Target sequence, 7,8-dihydroneopterin aldolase from the Terrabacteria group: MADRIELKGLKAHGYHGCLDFERRDGQDFICDVTLWLDFSGAAASDELDDTVNYADIAATAHGILTGTPRNLIETVATEIAEAVLADDDARAERGLSPLLHAVEVTIHKPHAPIPLDFDDAAVTARRSRKKRLA

Starting binder sequence, a nanobody: QVQLQESGGGLVQAGGSLRLSCAVSGSISNIIRMDWYRQAPGKQRELVASLLGGVLTNYADSVKGRFTITRDNAKNTVYLQMNSLKPEDTAVYYCHAFLILADGVYKAGHYWGQGTQVTVSS

This is the structural model for those sequences.
């Protein structure tokens, strides 16, 4: 039912992992971000302030992917999802309401150091603002 | 605890230059965005310059070509170089950071400095 905005295939070199050579050498990670919102207002107004700017999402995800090394890509995915929601919350400082209903972040680690043939290893974190019914 | 400390404000004649600094201290995991805002008396606070992910800059139209935001990653310090200053640039300038705490459980937060006064005389 909700509209969505997708950022797919954001590549960043990062140092996440548990092994010494992962922390030393790094590897490419790939990030997908999906935002669920209602952007019908933005479509009518044609105003950037009425939507979530995917350039901001890309920079947020890239900054975390290239930032402090984490042991788990689950942690990285969670940090990105929470940062996206926290930045949406900060719209209140400009007199605006939060726009996002939910965010989903997938982190791909296709070069994970597993001595087996596979195409990809990935995790997905989901965070939502929906109130749960009692 | 995260603290933002602005410096470099003051009085300057029109056409002059100032460089503002904002040093970020505390247990920080990642700094996602650093911004400069300003607020003139009787006006709403407005975004002046933004540095997202350390590379993506955005400027208010009123300052494009005159102001430059940069960051020293080693010092966790952001700068605002303000050239060709005009009396309309007179305001309190605030540093803002969007960042993740080192000891937080995946919690990003928004942090503000106390502001530094910039006064441009004609």
């Amino acid at each position: 039912m909700a509209d969505r905005i997708e950022l797919k295939g954001l590549k960043a070199h990062g140092y996440h992992g548990c092994l010494d050579f992962e922390r030393r050498d790094g590897q490419d990670f790939i990030c997908d971000v999906t935002l669920w919102l209602d952007f019908s207002g933005a479509a009518a107004s044609d105003e950037l302030d009425d939507t979530v700017n995917y350039a901001d999402i890309a920079a947020t995800a890239h900054g975390i992917l290239t930032g402090t090394p984490r042991n788990l890509i689950e942690t990285v995915a969670t940090e990105i999802a929470e940062a996206v929601l926290a930045d949406d919350d900060a719209r209140a400082e400009r007199g605006l309401s939060p726009l996002l209903h939910a965010v989903e972040v997938t982190i791909h680690k296709p070069h994970a150091p597993i001595p087996l043939d596979f195409d990809d290893a990935a995790v997905t974190a989901r965070r939502s603002r929906k109130k749960r019914l009692a | 605890q995260v603290q933002l400390q602005e410096s470099g404000g003051g009085l300057v004649q029109a056409g002059g230059s100032l460089r503002l600094s904002c040093a970020v201290s505390g247990s920080i995991s990642n700094i996602i965005r650093m911004d400069w805002y300003r607020q003139a008396p009787g006006k709403q606070r407005e975004l002046v310059a933004s540095l997202l992910g350390g590379v993506l800059t955005n400027y208010a139209d009123s300052v494009k070509g005159r102001f430059t935001i940069t960051r020293d990653n080693a010092k966790n310090t952001v700068y605002l170089q303000m050239n060709s200053l005009k009396p309309e640039d007179t305001a309190v300038y605030y540093c803002h950071a969007f960042l993740i705490l080192a000891d937080g459980v995946y919690k990003a937060g928004h942090y503000w400095g106390q502001g530094t006064q910039v006064t441009v005389s004609s």

The site lay on two helical stretches of the target, roughly Ala59 to Thr66 and Thr75 to Glu93, and on the loop between them. It mixed alanine, threonine and isoleucine surfaces with acidic side chains. Residues are numbered sequentially along each chain, not by an antibody scheme.

In the starting binder's CDR1, Ser29 hydrogen-bonded to target Thr68 and Arg70, Ile32 rested on target Thr60 and Ile64, and Arg33 formed a salt bridge with target Asp87. Leu52 of CDR2 lay against target Asp56 and Ala59, while Phe98, Ile100, Tyr106, Ala108 and His110 of CDR3 covered target Ile64 and the second helical stretch. All structures and changes in binding described here came from prediction, not experiment.

## Mutant 1: R33M

The CDR1 edit R33M underperformed the starting design in silico. Binder Arg33 had paired with target Asp87, and methionine, although long and flexible, has no charge to offer a carboxylate. Losing the salt bridge was a plausible cause, but the mutant could not be placed reliably on the target, so its contacts were unknown.

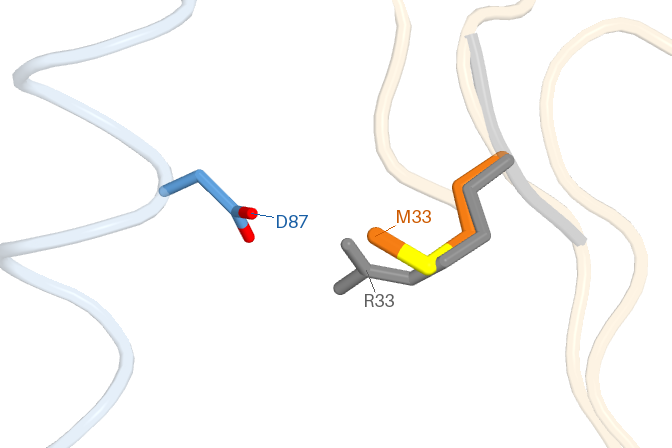
R33M laid onto the earlier pose, with the old side chain in gray, the new one in orange and target Asp87 in blue. In every panel, a dashed line is a polar contact in that particular model; some don't hold up in repeat predictions, and the text doesn't count them.

## Mutant 2: L52P+F98L+Y106S

L52P+F98L+Y106S roughly matched the starting design in silico and was not kept. Binder Pro52 retained target Ala59 but not Asp56, Leu98 only grazed the patch where Phe98 had met target Ala83 and Asp87, and Ser106 kept just Thr78 of the tyrosine's target partners. Meanwhile, binder Ile100 moved from target Ile64 to Glu79, and binder His110 gained target Ala86. These new contacts may have offset the smaller side chains.

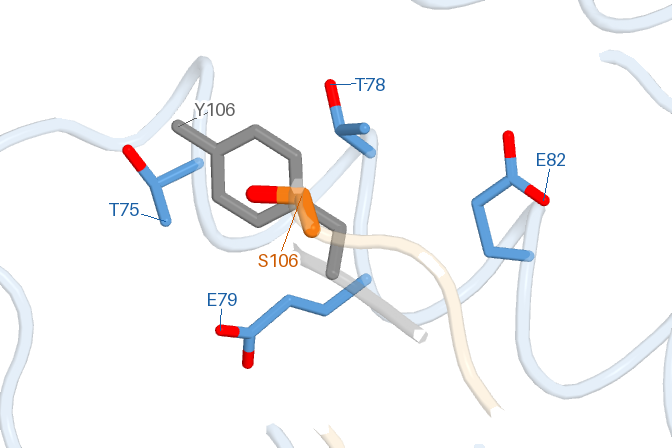
Y106S beside target Thr75, Thr78, Glu79 and Glu82.

## Mutant 3: S29E+L52K+H110K

With S29E+L52K+H110K, the binder underperformed the starting design in silico. Charged side chains replaced a serine bonded to the target loop, a leucine on target Asp56 and Ala59, and a histidine on target Ala90. Opposite charges were available nearby on the target, yet no dependable pose emerged, and no single edit could be blamed.

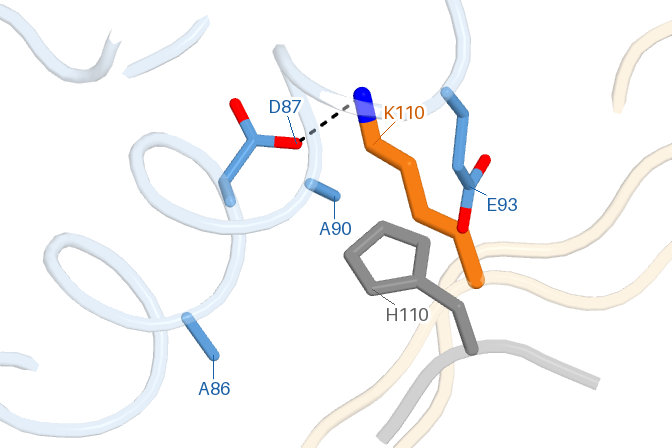
H110K near target Ala86, Asp87, Ala90 and Glu93.

## Mutant 4: A108M

A108M, in CDR3, performed about level with the starting design in silico. Binder Ala108 had touched target Ala83, and the longer methionine reached Glu82 as well. Binder Leu56 also gained contact with target Ala55 and Ala59. The added contact brought no clear predicted benefit, so alanine stayed.

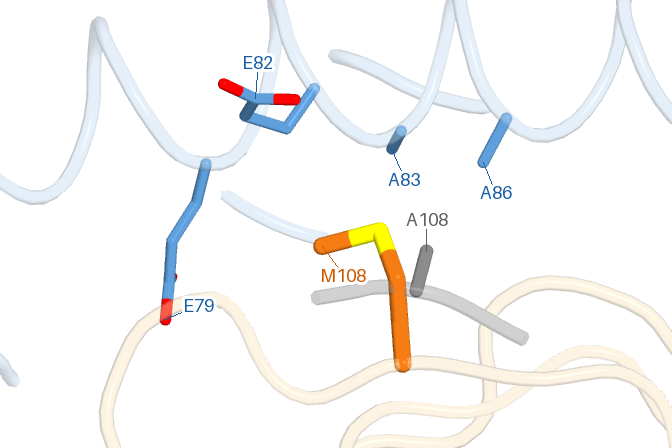
A108M with target Glu79, Glu82, Ala83 and Ala86.

## Mutant 5: R33T

R33T underperformed in silico, leaving the starting design in place. Threonine can form hydrogen bonds, but it is neutral and much shorter than the arginine that had reached target Asp87. No trustworthy pose was found. Taken with R33M, this suggested that the starting arrangement relied on arginine's charge, perhaps together with its reach.

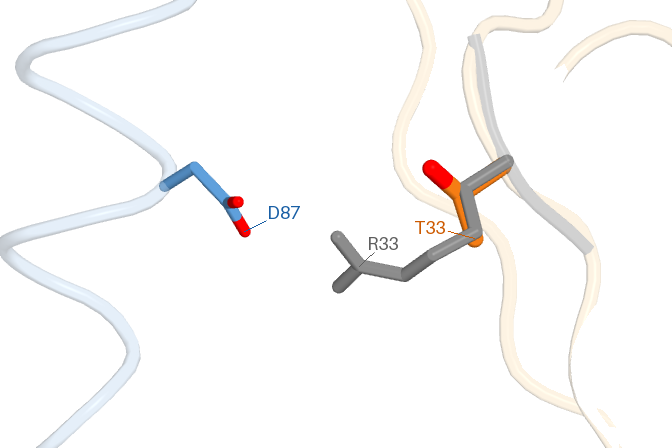
R33T laid onto the earlier pose, next to target Asp87.

## Mutant 6: G53L

The CDR2 edit G53L underperformed the starting design in silico. Binder Gly53 had only brushed target Ala59, and the leucine mutant had no well-defined placement. Glycine needs little room and permits unusual backbone angles, so leucine may have crowded the interface or strained the loop.

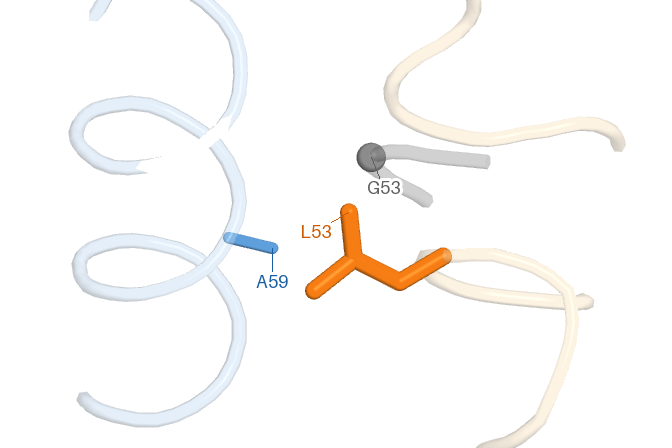
G53L beside target Ala59.

## Mutant 7: I100F

I100F, in CDR3, outperformed the starting design in silico by a wide margin and became the best design so far. Binder Ile100 had contacted target Ile64, whereas the larger aromatic ring spanned Ile64, Glu79 and Ala83, bridging the two helices.

The pose also shifted. Binder Asn30 gained hydrogen bonds to target Thr68 and Glu79, and binder Ile32 reached target Gly63. In exchange, the binder gave up the Ser29 backbone bond to target Thr68, the Arg33 salt bridge and the His110 contact with target Ala90. The gain probably reflected this whole rearrangement as well as the ring itself.

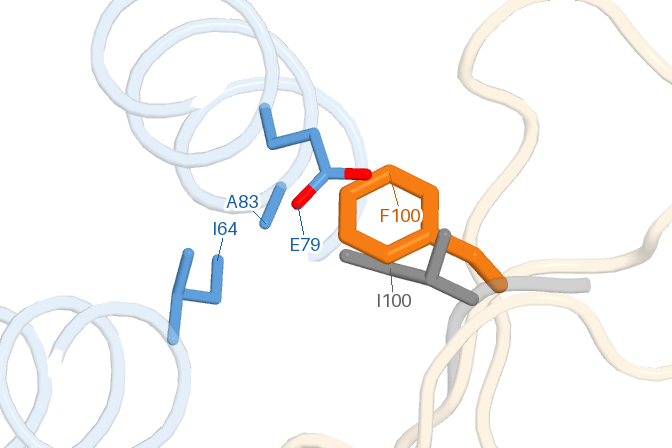
I100F among target Ile64, Glu79 and Ala83.

## Mutant 8: F100M

F100M greatly underperformed the best design so far in silico. Methionine made only glancing contact with target Ile64 and Ala83 and no longer met Glu79. The hydrogen bonds of binder Asn30 and the contact of binder Ile32 with target Gly63 disappeared, while binder His110 returned to target Ala90. A flexible hydrophobic chain apparently could not support the arrangement that the ring had.

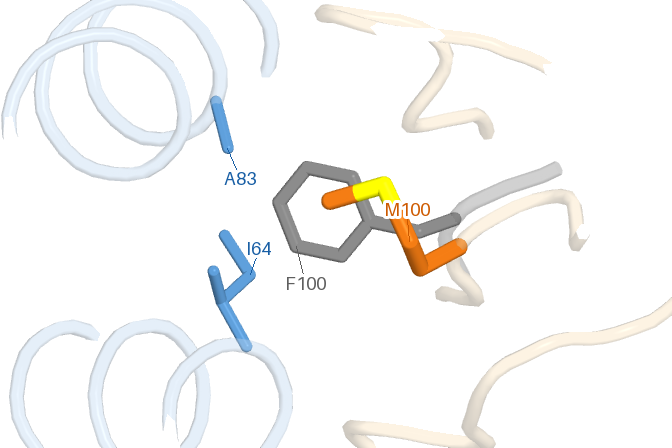
F100M with target Ile64 and Ala83, the old binder laid onto the new pose.

## Mutant 9: F100I+L101G+V105G

The combination F100I+L101G+V105G underperformed in silico, so mutant 7 remained the best design so far. The restored isoleucine lay against target Glu79 without the ring's contacts to Ile64 and Ala83. Binder Asn30 lost its bond to target Glu79, although binder Ser29 gained bonds to target Thr68 and Arg70. Binder positions 101 and 105 had no persistent target contact before or after, so any effect of the glycines was probably indirect, perhaps through a looser CDR3.

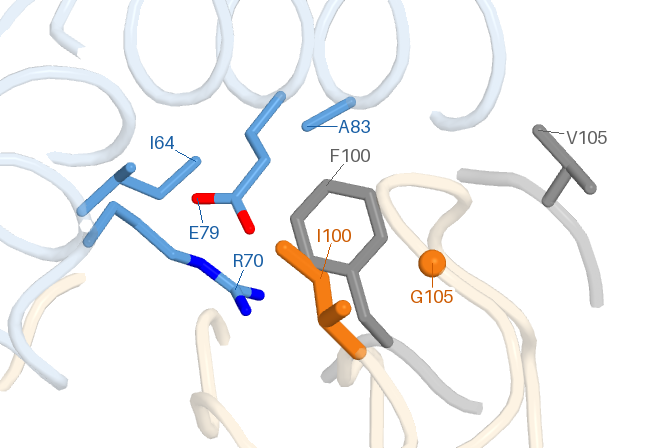
F100I+V105G with target Ile64, Arg70, Glu79 and Ala83.

## Mutant 10: L52I

L52I outperformed the best design so far in silico and was carried forward with I100F. Binder Leu52 had rested on target Ala59, and isoleucine touched His62 too, while binder Ile32 lost target Gly63. The two side chains are the same size, but isoleucine branches closer to the backbone, a shape that seemed to fit this helix face better.

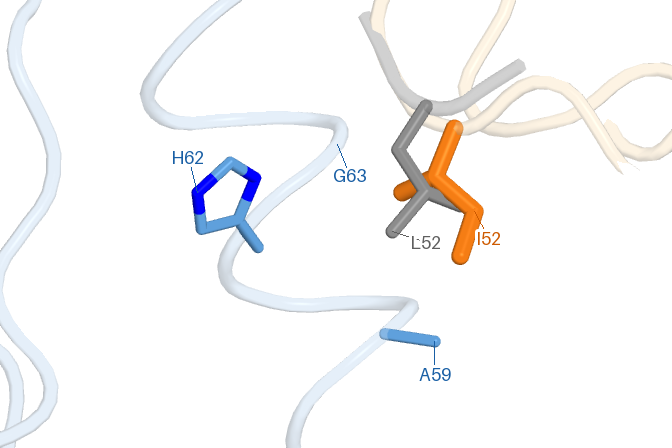
L52I against target Ala59, His62 and Gly63.

## Mutant 11: A108I

In silico, A108I underperformed the best design so far and was dropped. Binder Ala108 had lightly touched target Ala83 and Ala86, and isoleucine sat more firmly on Ala83. The contacts did not explain the decline, but as with A108M, more bulk here brought no advantage.

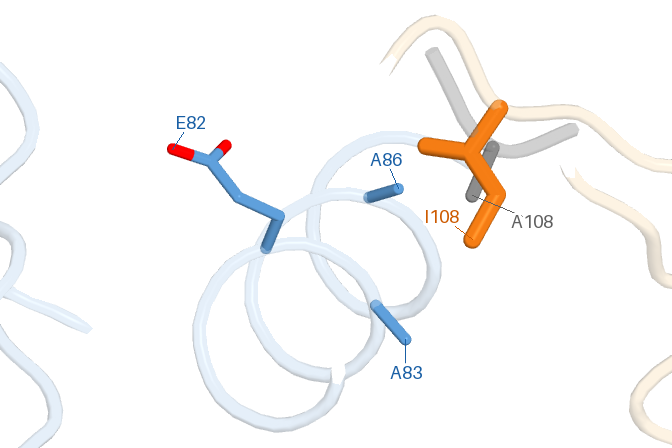
A108I near target Glu82, Ala83 and Ala86.

## Mutant 12: I52W

I52W underperformed the best design so far in silico, and by a large amount. Tryptophan kept target Ala59 but exchanged His62 for Thr60, and binder Val55 came away from target Thr66. The bulky indole may have displaced the neighbouring part of CDR2 from the helix. Isoleucine was retained.

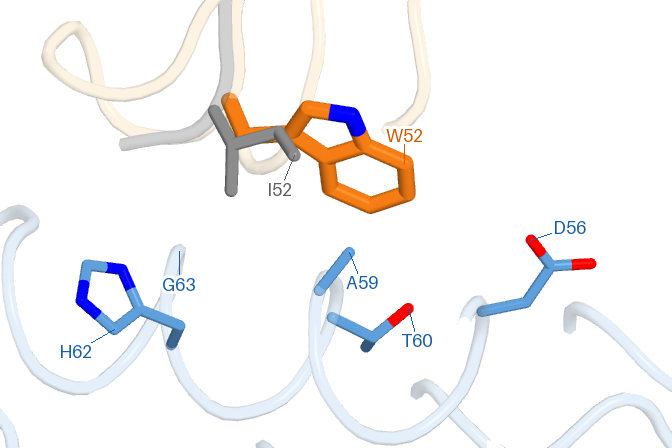
I52W with target Asp56, Ala59, Thr60, His62 and Gly63.

## Mutant 13: Y106F

Y106F outperformed the best design so far in silico and joined L52I and I100F. Binder Tyr106 had lain across target Thr78, Glu79 and Glu82, and phenylalanine held these and added Thr75. Threonine methyl groups and the carbon stems of glutamates can support a ring even on an acidic surface. The tyrosine hydroxyl had shown no hydrogen bond to the target, so removing it may have made the ring easier to bury.

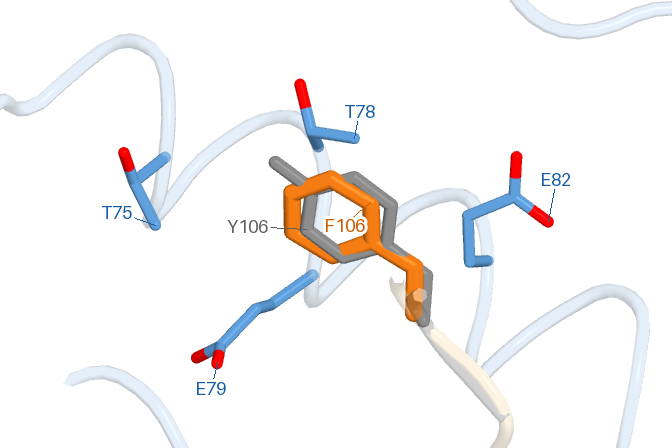
Y106F over target Thr75, Thr78, Glu79 and Glu82.

## Mutant 14: V55N+F100I+V105G

Together, V55N+F100I+V105G outperformed the best design so far in silico, and all three edits were kept. Binder Val55 had leaned on target Thr66, whereas Asn55 hydrogen-bonded to target His62, and the backbone of binder Gly54 now bonded to Thr66. Binder Ile100 kept only target Glu79, and position 105 still had no lasting contact. Binder Ser29 gained a bond to target Arg70, and binder Ala108 settled on target Ala83.

F100I and V105G had also appeared in mutant 9, which made the new CDR2 hydrogen bonds an attractive explanation. However, that mutant carried L101G and lacked L52I and Y106F, so the comparison did not isolate V55N.

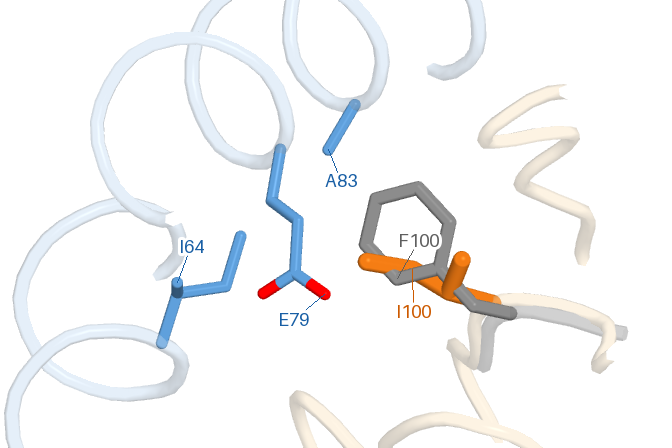
F100I beside target Ile64, Glu79 and Ala83.

## Mutant 15: I32H

The CDR1 edit I32H severely underperformed the best design so far in silico and was discarded. Binder Ile32 had covered target Thr60 and Ile64, as it did at the start. The mutant gave no reliable pose, but a polar imidazole was probably a poor substitute for an aliphatic side chain on this largely nonpolar patch.

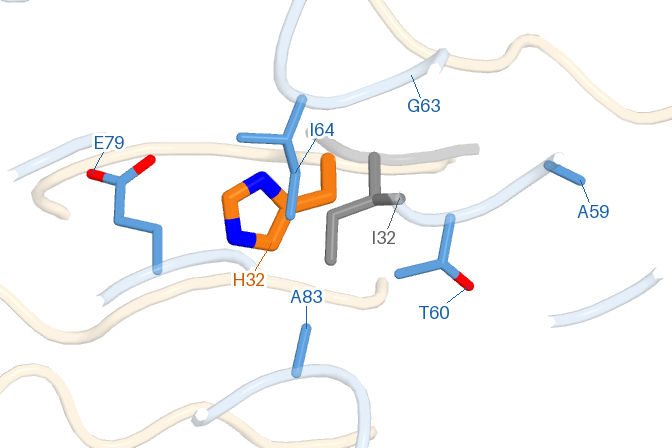
I32H among target Ala59, Thr60, Gly63, Ile64, Glu79 and Ala83.

## Mutant 16: N55L+F106Y+A108W

N55L+F106Y+A108W underperformed the best design so far by a wide margin in silico. The edits removed the amide bonded to target His62, returned a hydroxyl to the ring on target Thr78, Glu79 and Glu82, and put a large indole where alanine had met target Ala83. Each could have contributed, but their effects were inseparable, and the mutant's position on the target remained uncertain.

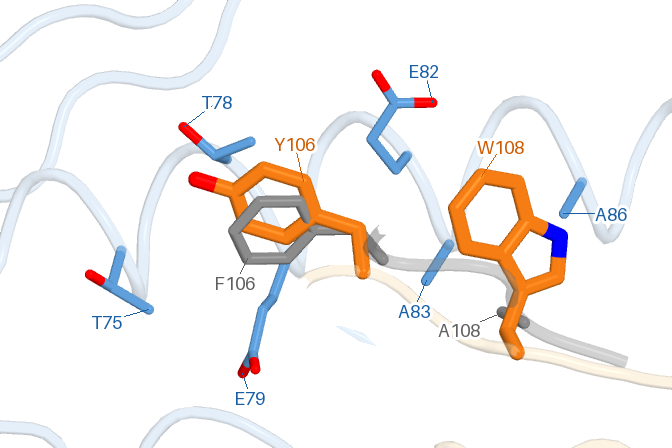
F106Y+A108W with target Thr75, Thr78, Glu79, Glu82, Ala83 and Ala86.

## The final design

Mutant 14 was the best overall and far outperformed the starting design in silico. It differed from the start by L52I+V55N+V105G+Y106F, position 100 having returned to isoleucine.

Final sequence: QVQLQESGGGLVQAGGSLRLSCAVSGSISNIIRMDWYRQAPGKQRELVASLIGGNLTNYADSVKGRFTITRDNAKNTVYLQMNSLKPEDTAVYYCHAFLILADGGFKAGHYWGQGTQVTVSS

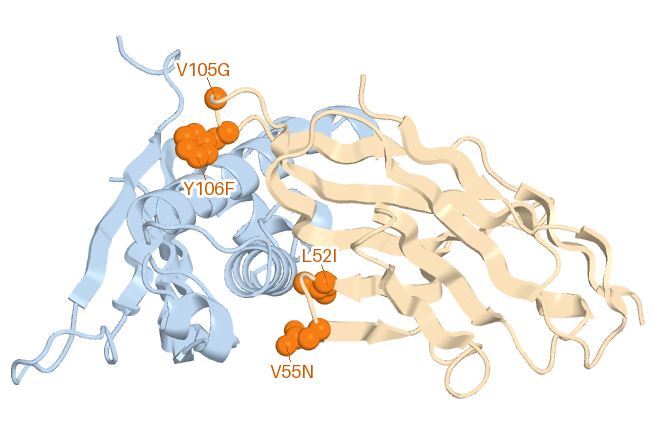
The final complex, with the target in pale blue, the binder in pale orange and side chains that differ from the start as orange spheres.

## What this target wants from a binder

The predictions favored well-fitted nonpolar side chains on the helices, bordered by hydrogen bonds. In the confidently modelled final interface, binder Ile32 covered target Thr60 and Ile64, Ile52 covered target Ala59, and Leu56 met target His62. On the second helix, binder Phe106 lay across target Thr78, Glu79 and Glu82, Phe98 met target Ala83 and Asp87, and a small Ala108 sufficed against target Ala83. Position 100 depended on context: phenylalanine was strongly favored as a single edit, yet isoleucine served in the best combination.

The favored border was polar. Binder Ser29 and Asn30 together bonded to target Thr68, Arg70 and Glu79, the Gly54 backbone to target Thr66, Asn55 to target His62, and His110 to target Asp87.

The predictions disfavored histidine at binder position 32, tryptophan at 52, leucine at 53, methionine at 100 and isoleucine at 108, as well as charges added jointly at 29, 52 and 110. They also favored keeping Arg33, although it was tested only in the starting design and its salt bridge was absent from the final interface.